# Mutating a minibinder against a GspE N-terminal domain-containing protein

The target was the type II secretion system protein GspE N-terminal domain-containing protein from Spirochaetota.

Target sequence (possibly one domain of the protein): MPEQRHDKKVGEFLVENGIITTDQLNEALILQKDNKERLIGEILVTLGILSKEDMIMAFEMYLMVTDLPIAHVDEWLDQDEVDMIMERIKERGANNK

Starting binder sequence: SPSIYGVLWPFYRAHGNTEAFRKILELLKQVEQNPGDPGKRRKLKERIIGIIESAYRASPNKSAEARRTYDQLIALTRAA

Structure prediction before any mutation:
């Protein structure tokens, strides 16, 4: 169950911080179960729960705030999205020091 | 019971200023990284509060609800 714990930790962060509701998270998880090749972040955007911009910003907050391994977002974001967010985080660290 | 990040998200949504949001996140991380330095924590918190107040002054929405969100974020920042 470690894989399910990783998905729960990302989902819990989003719900705890008011980014999505529990019902919205459950809806996305149900839809992903029907098509396991879809990313959960893509489903959230497709359902109109989050804009693409807000989804990216929410995950930027997640990755800055938590020191959890980046692999925890593998079911949520594609590699291009991950790379973009990590570059933004790295650029801000360089600019501040 | 909401975390500072749970109030920071509505602040981002209401304000629309991604640079203020990102800067506050960076400064909060620095507060967390300095648990034994109360002087540095205070200065970091003062910078965060300054950004929040500046964002409020620039905001077109001055409703009581908006002010409450800004005040809540300031209070949580001081408590961090």
């Amino acid at each position: 169950m470690p894989e399910q714990r990783h998905d729960k930790k990302v989902g819990e962060f989003l719900v705890e911080n008011g980014i999505i509701t529990t019902d919205q998270l459950n809806e996305a998880l149900i839809l992903q179960k029907d098509n396991k090749e879809r990313l959960i972040g893509e489903i959230l955007v497709t359902l109109g729960i989050l804009s693409k911009e807000d989804m990216i910003m929410a995950f930027e907050m997640y990755l800055m705030v938590t020191d959890l391994p980046i692999a925890h977002v593998d079911e949520w974001l594609d590699q291009d999205e991950v790379d973009m967010i990590m570059e933004r985080i790295k650029e801000r660290g360089a600019n501040n020091k | 019971s909401p975390s500072i990040y749970g109030v920071l998200w509505p602040f981002y949504r209401a304000h629309g200023n991604t640079e203020a949001f990102r800067k506050i996140l960076e400064l909060l991380k620095q507060v967390e990284q300095n648990p034994g330095d109360p002087g540095k924590r205070r200065k970091l918190k003062e910078r965060i509060i300054g950004i929040i107040e500046s964002a409020y002054r620039a905001s077109p929405n001055k409703s009581a609800e908006a002010r409450r969100t800004y005040d809540q974020l300031i209070a949580l920042t001081r408590a961090a």

All structures and binding effects here were computed rather than measured, so they may be mistaken.

## Step 1: Gly6→His and Glu26→Asp

Binder Gly6, in helix 1, hydrogen-bonded through its backbone to target Asn17. Glu26, in helix 2, lay against target Arg92 and Asn96, forming a salt bridge and a hydrogen bond respectively. Mutating both left predicted affinity about level, so the start remained the running best.

His6 kept the backbone bond and added one to the target's Glu16 backbone, while the shorter Asp26 held Arg92 but lost Asn96. The effects may have cancelled, or both been small.

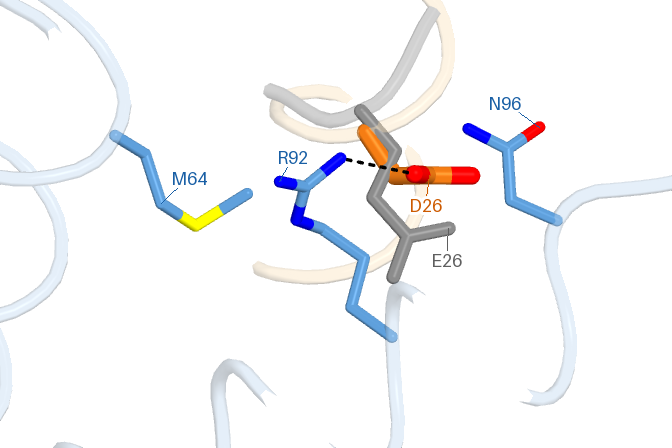
Glu26→Asp near target Met64, Arg92 and Asn96, with the old side chain gray, the new one orange and target residues blue. Here and below, any dashes link polar atoms that lie close in one sampled model; the discussion ignores those that don't recur across predictions.

## Step 2: Phe21→Asn

Phe21, in binder helix 2, rested against target Met57 and Met61. Asparagine here brought a large predicted loss.

Asn21 made no lasting contact, the binder shifted, and its Tyr12 and Arg22 lost target Asp54 and Met57 respectively. Flexible, nonpolar methionines fit well around an aromatic ring, and a small polar amide probably could not substitute.

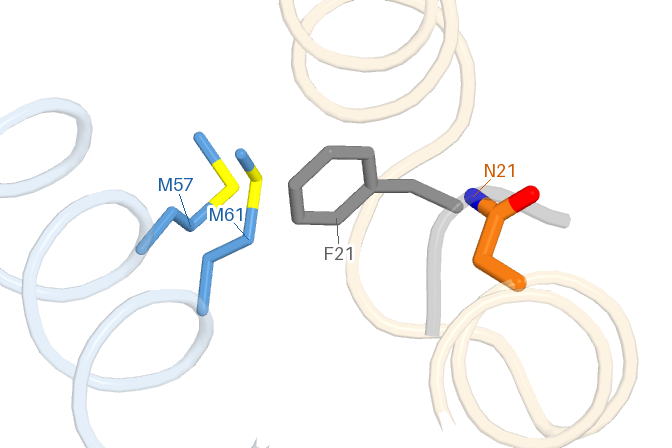
Phe21→Asn beside target Met57 and Met61.

## Step 3: Glu19→Asp

Binder Glu19, in helix 2, formed a salt bridge with target Arg92. Shortening it made little difference to predicted binding and was not carried forward.

Asp19 only grazed Arg92, while binder Arg22 picked up target Arg88. This particular salt bridge seemed dispensable.

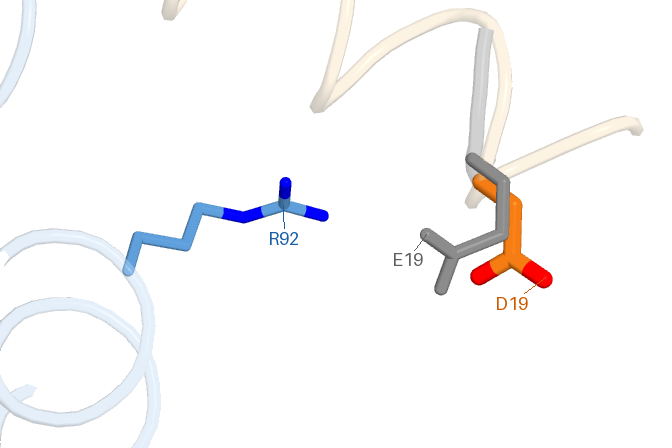
Glu19→Asp beside target Arg92.

## Step 4: Trp9→Tyr

From binder helix 1, Trp9 covered target Ile19, Asp54, Met57, Ala58 and Met61. Tyrosine was predicted to weaken binding greatly.

Tyr9 touched the same residues and even hydrogen-bonded to the Asp54 backbone, but binder Gly6 lost its bond to target Asn17, and binder Tyr12 let go of Asp54. The larger indole may have seated the helix so that those neighbors could reach their partners.

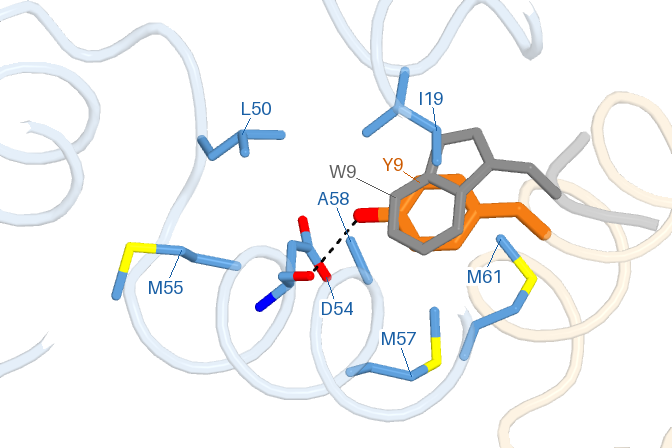
Trp9→Tyr among target residues including Ile19, Asp54, Met57, Ala58 and Met61.

## Step 5: Tyr12→Gln and Phe21→Gln

Binder Tyr12, in helix 1, hydrogen-bonded to target Asp54 and leaned on it and Met57, while binder Phe21 covered Met57 and Met61. With glutamine at both positions, predicted affinity decreased sharply.

The binder could no longer be placed reliably on the target. Removing both rings from around Met57 plausibly undermined the hydrophobic center, though Tyr12's share could not be separated.

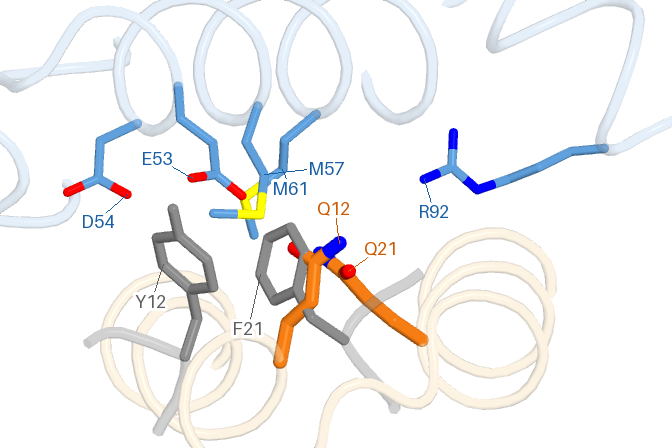
Tyr12→Gln and Phe21→Gln with target Glu53, Asp54, Met57, Met61 and Arg92.

## Step 6: Leu44→Ile

Leu44, in binder helix 3, had no consistent contact with the target. Its isomer was predicted to be roughly neutral and was not kept.

Ile44 also stayed off the interface, which probably explains the indifference, although binder Arg22 again gained target Arg88.

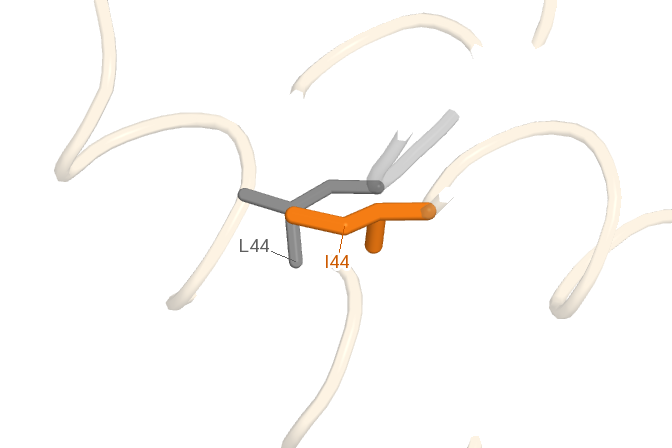
Leu44→Ile, with no target residue near enough to draw.

## Step 7: Phe21→Asp and Glu26→Asp

In binder helix 2, Phe21 met target Met57 and Met61, and Glu26 engaged target Arg92 and Asn96. The double mutation was expected to hurt binding.

Neither aspartate held on to the target, although binder Leu8 reached Met61. A carboxylate is a poor partner for methionines, but the contacts did not explain why this loss was milder than that from Phe21→Asn.

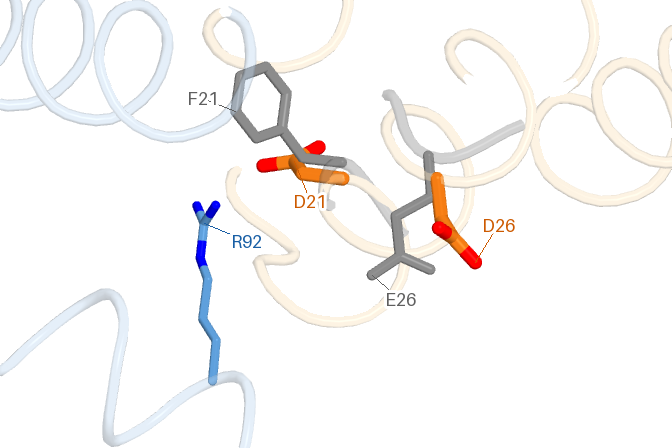
Phe21→Asp and Glu26→Asp with target Arg92, the old binder overlaid on the new pose.

## Step 8: Leu25→Trp

Binder Leu25, in helix 2, sat against target Met61 and Met64. Enlarging it produced a predicted loss.

Trp25 added target Glu60 and Val65, but binder Arg22 left Met57 and binder Glu26 lost its hydrogen bond to Asn96. The bulky ring apparently gained surface at its neighbors' expense.

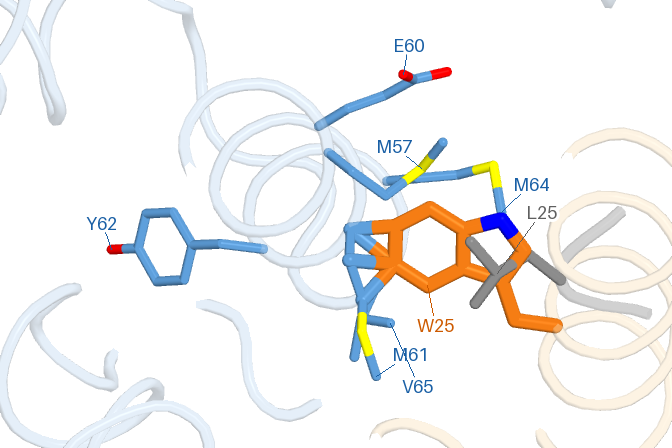
Leu25→Trp among target residues including Glu60, Met61, Met64 and Val65.

## Step 9: Leu25→Tyr and Glu26→Asp

These adjacent binder residues served different target patches: Met61 and Met64 for Leu25, Arg92 and Asn96 for Glu26. Predicted affinity decreased when both changed.

Tyr25 touched Met64 and Arg92 but left Met61, and Asp26 scarcely reached Arg92. Since Asp26 was tolerated in step 1, a poorly fitting ring was the likelier cause, though it was not tested alone.

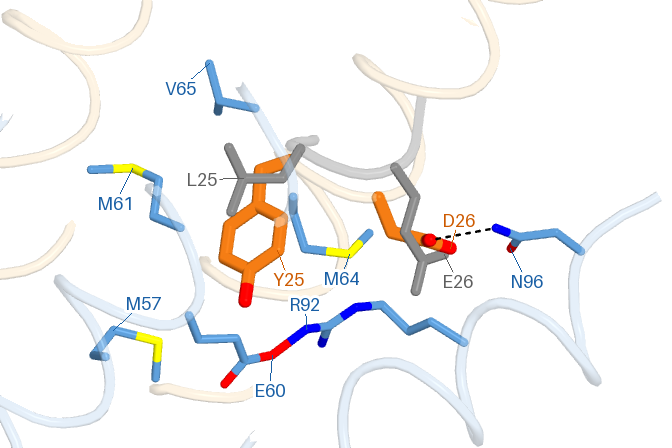
Leu25→Tyr and Glu26→Asp near target residues including Met61, Met64, Arg92 and Asn96.

## Step 10: Tyr12→Lys and Arg22→Leu

Binder Tyr12 contacted target Asp54 and Met57. Arg22, in binder helix 2, lay along Met57 and formed a salt bridge with target Glu60, close to the target's like-charged Arg88. Together the mutations were predicted to weaken binding.

Lys12 paired with Asp54 and still touched Met57, whereas Leu22 contacted only target Arg92. Losing the Glu60 bridge or the tyrosine ring may have outweighed any relief from repulsion.

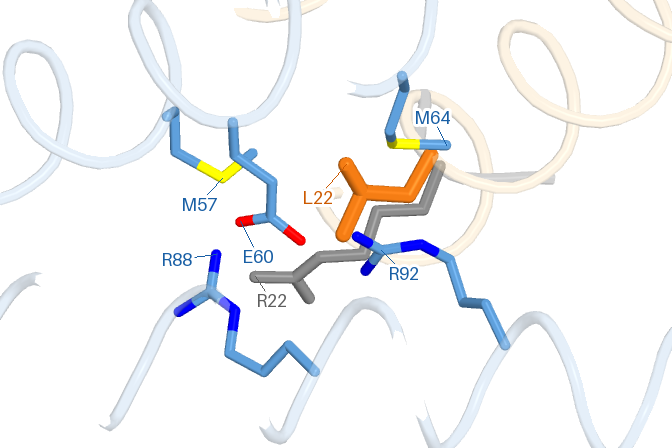
Arg22→Leu with target Met57, Glu60, Met64, Arg88 and Arg92.

## Step 11: Lys23→Asp and Glu26→Val

In binder helix 2, Lys23 only brushed target Asn96, while Glu26 bonded to both Arg92 and Asn96. This pair gave a predicted gain and became the running best.

Asp23 took over the salt bridge and hydrogen bond, and Val26 settled against target Met64, Arg92 and Gly93. Binder Gln30 and Arg47 also gained hydrogen bonds to Asn96. Relocating the acid probably preserved the polar pairing while freeing position 26 for nonpolar packing, but neither mutation could be credited alone.

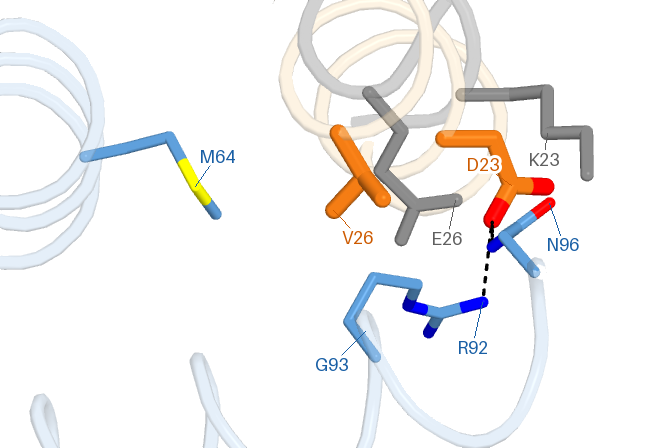
Lys23→Asp and Glu26→Val with target Met64, Arg92, Gly93 and Asn96.

## Step 12: Arg22→Lys and Leu25→Phe

Binder Arg22 now touched target Met57, Glu60, Arg88 and Arg92, bridging to Glu60 and hydrogen-bonding to the Arg88 backbone. Binder Leu25 touched Met61. Replacing both was expected to hurt binding badly.

Lys22 lost both polar bonds yet stayed near the target's arginines, and Phe25 covered Met61 and Met64. Binder Asp23 and Arg47 lost their bonds to Asn96. Uncompensated repulsion and extra bulk may both have contributed.

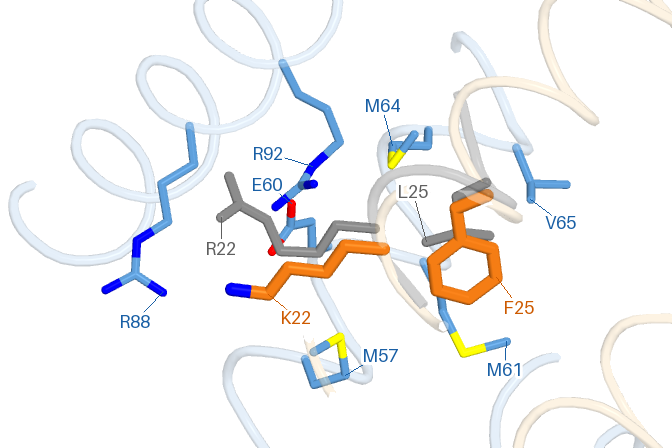
Arg22→Lys and Leu25→Phe near target residues including Glu60, Met61, Met64, Arg88 and Arg92.

## Step 13: Tyr70→Lys

Tyr70, in binder helix 4, made no persistent target contact. Predicted affinity increased with lysine, which joined Asp23 and Val26 in the running best.

Lys70 likewise stayed clear of the target, though binder Thr18 gained target Glu53. The contacts did not really explain the result, and an indirect effect on the binder's fold or charge was possible.

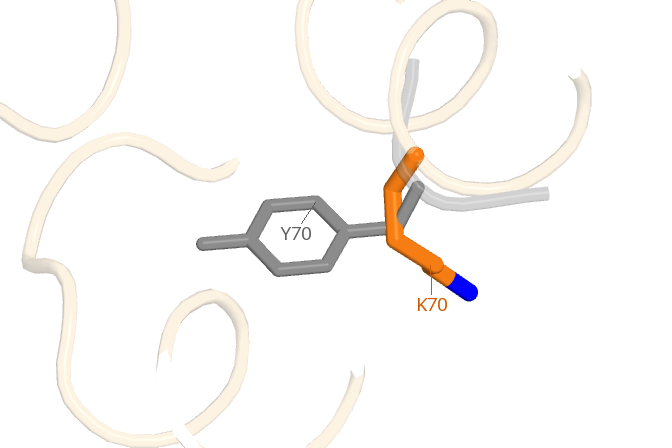
Tyr70→Lys, with no target residue near enough to draw.

## Step 14: Leu25→Ala

Binder Leu25 still rested on target Met61. Trimming it to alanine led to a predicted loss.

Ala25 touched Met64 instead. Binder Lys29 gained a bond to the target's Val65 backbone, but Trp9 lost target Met61 and Thr18 lost target Glu53. Alongside the aromatic variants, this suggested that the site preferred a medium-sized side chain.

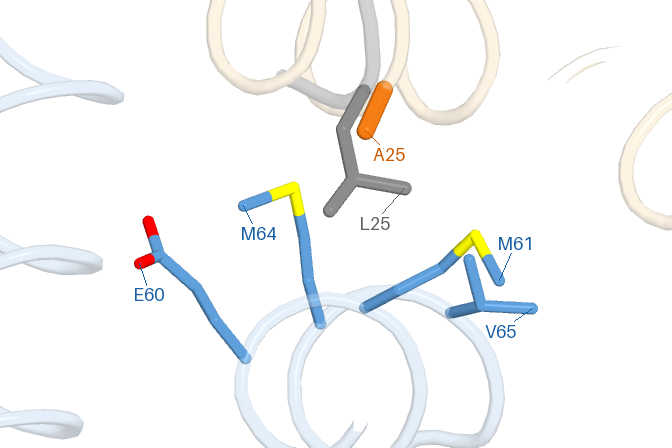
Leu25→Ala with target Glu60, Met61, Met64 and Val65.

## Step 15: Tyr5→Val and Leu27→Gln

Binder Tyr5, in helix 1, lay across target Met61 and Val65, while Leu27, in helix 2, just skimmed target Asn96. The combination caused a steep decrease in predicted affinity.

Val5 kept both partners and added target Phe13 and Asn17. Gln27 had no stable contact, and binder Asp23 and Arg47 lost their Asn96 bonds. Either mutation might have changed how the helices sat.

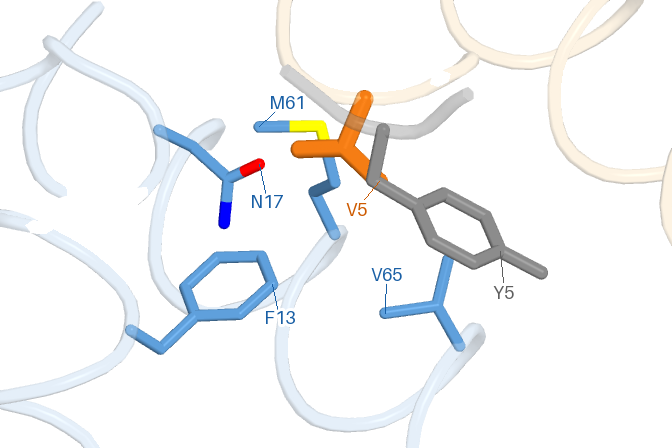
Tyr5→Val with target Phe13, Asn17, Met61 and Val65.

## Step 16: Tyr5→Asn and Trp9→Phe

These binder aromatics shared target Met61, with Tyr5 also reaching Val65 and Trp9 spanning Ile19, Asp54, Met57 and Ala58. Shrinking both was predicted to weaken binding.

The replacements kept the same partners, but binder Val26 lost target Met64 and binder Arg47 lost its Asn96 bond. Smaller side chains probably covered the patch less fully.

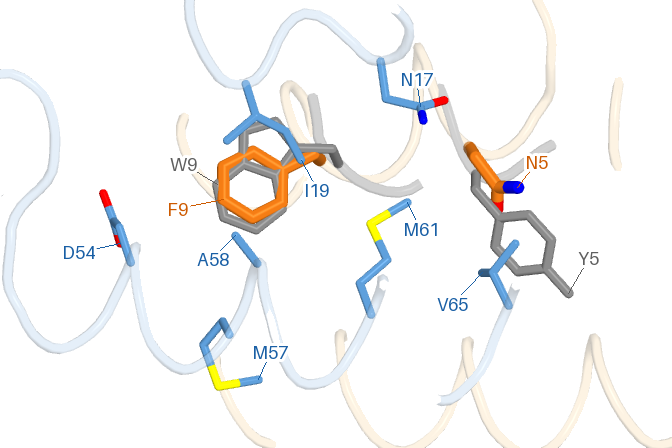
Tyr5→Asn and Trp9→Phe near target residues including Ile19, Met57, Met61 and Val65.

## Step 17: Ser3→Asn

Ser3, in the binder's opening loop, hydrogen-bonded to target Asn17. Predicted affinity was essentially unchanged with asparagine, so serine stayed.

Asn3 made the same bond, suggesting that either small polar residue would serve. Binder Thr18 lost target Glu53 at no evident cost.

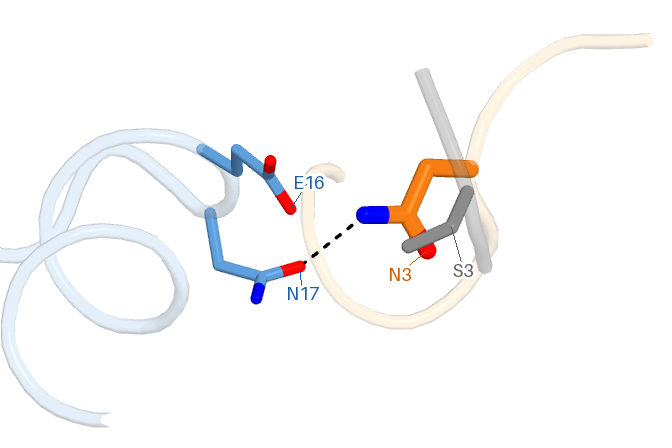
Ser3→Asn beside target Glu16 and Asn17.

## The final design: Lys23→Asp, Glu26→Val and Tyr70→Lys

The overall best came from step 13, with a large predicted gain over the start and a confidently modelled interface.

Final binder sequence: SPSIYGVLWPFYRAHGNTEAFRDILVLLKQVEQNPGDPGKRRKLKERIIGIIESAYRASPNKSAEARRTKDQLIALTRAA

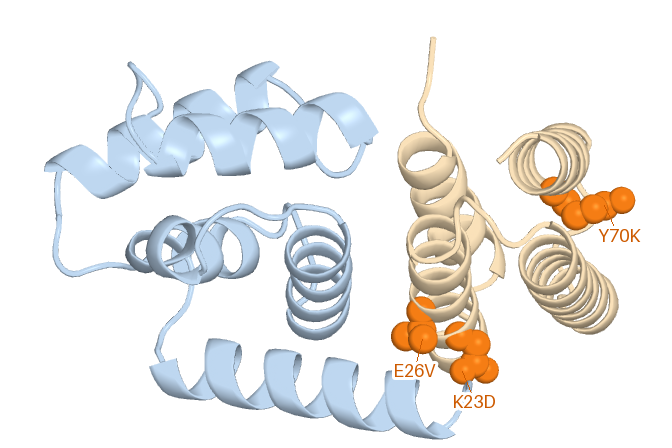
The final complex, with the target pale blue, the binder pale orange and side chains that differ from the start as orange spheres.

## What this target wants from a binder

The predictions favored hydrophobic cover for target Met57 and Met61: tryptophan at binder position 9, phenylalanine at 21 and a mid-sized leucine at 25. Binder Tyr5 and Tyr12 also looked worth keeping, although they were only changed alongside other residues.

Around that center, the favored design used binder Arg22 to pair with target Glu60, Asp23 to engage target Arg92 and Asn96, and a compact nonpolar Val26 against target Met64. That evidence also came from paired mutations. Away from the interface, lysine was preferred to tyrosine at binder position 70, while positions 3, 19 and 44 tolerated conservative changes.

The predictions argued against polar residues at 21, smaller rings at 9, and either aromatics or alanine at 25. Extra contacts at one position were not enough when hydrogen bonds and packing elsewhere gave way.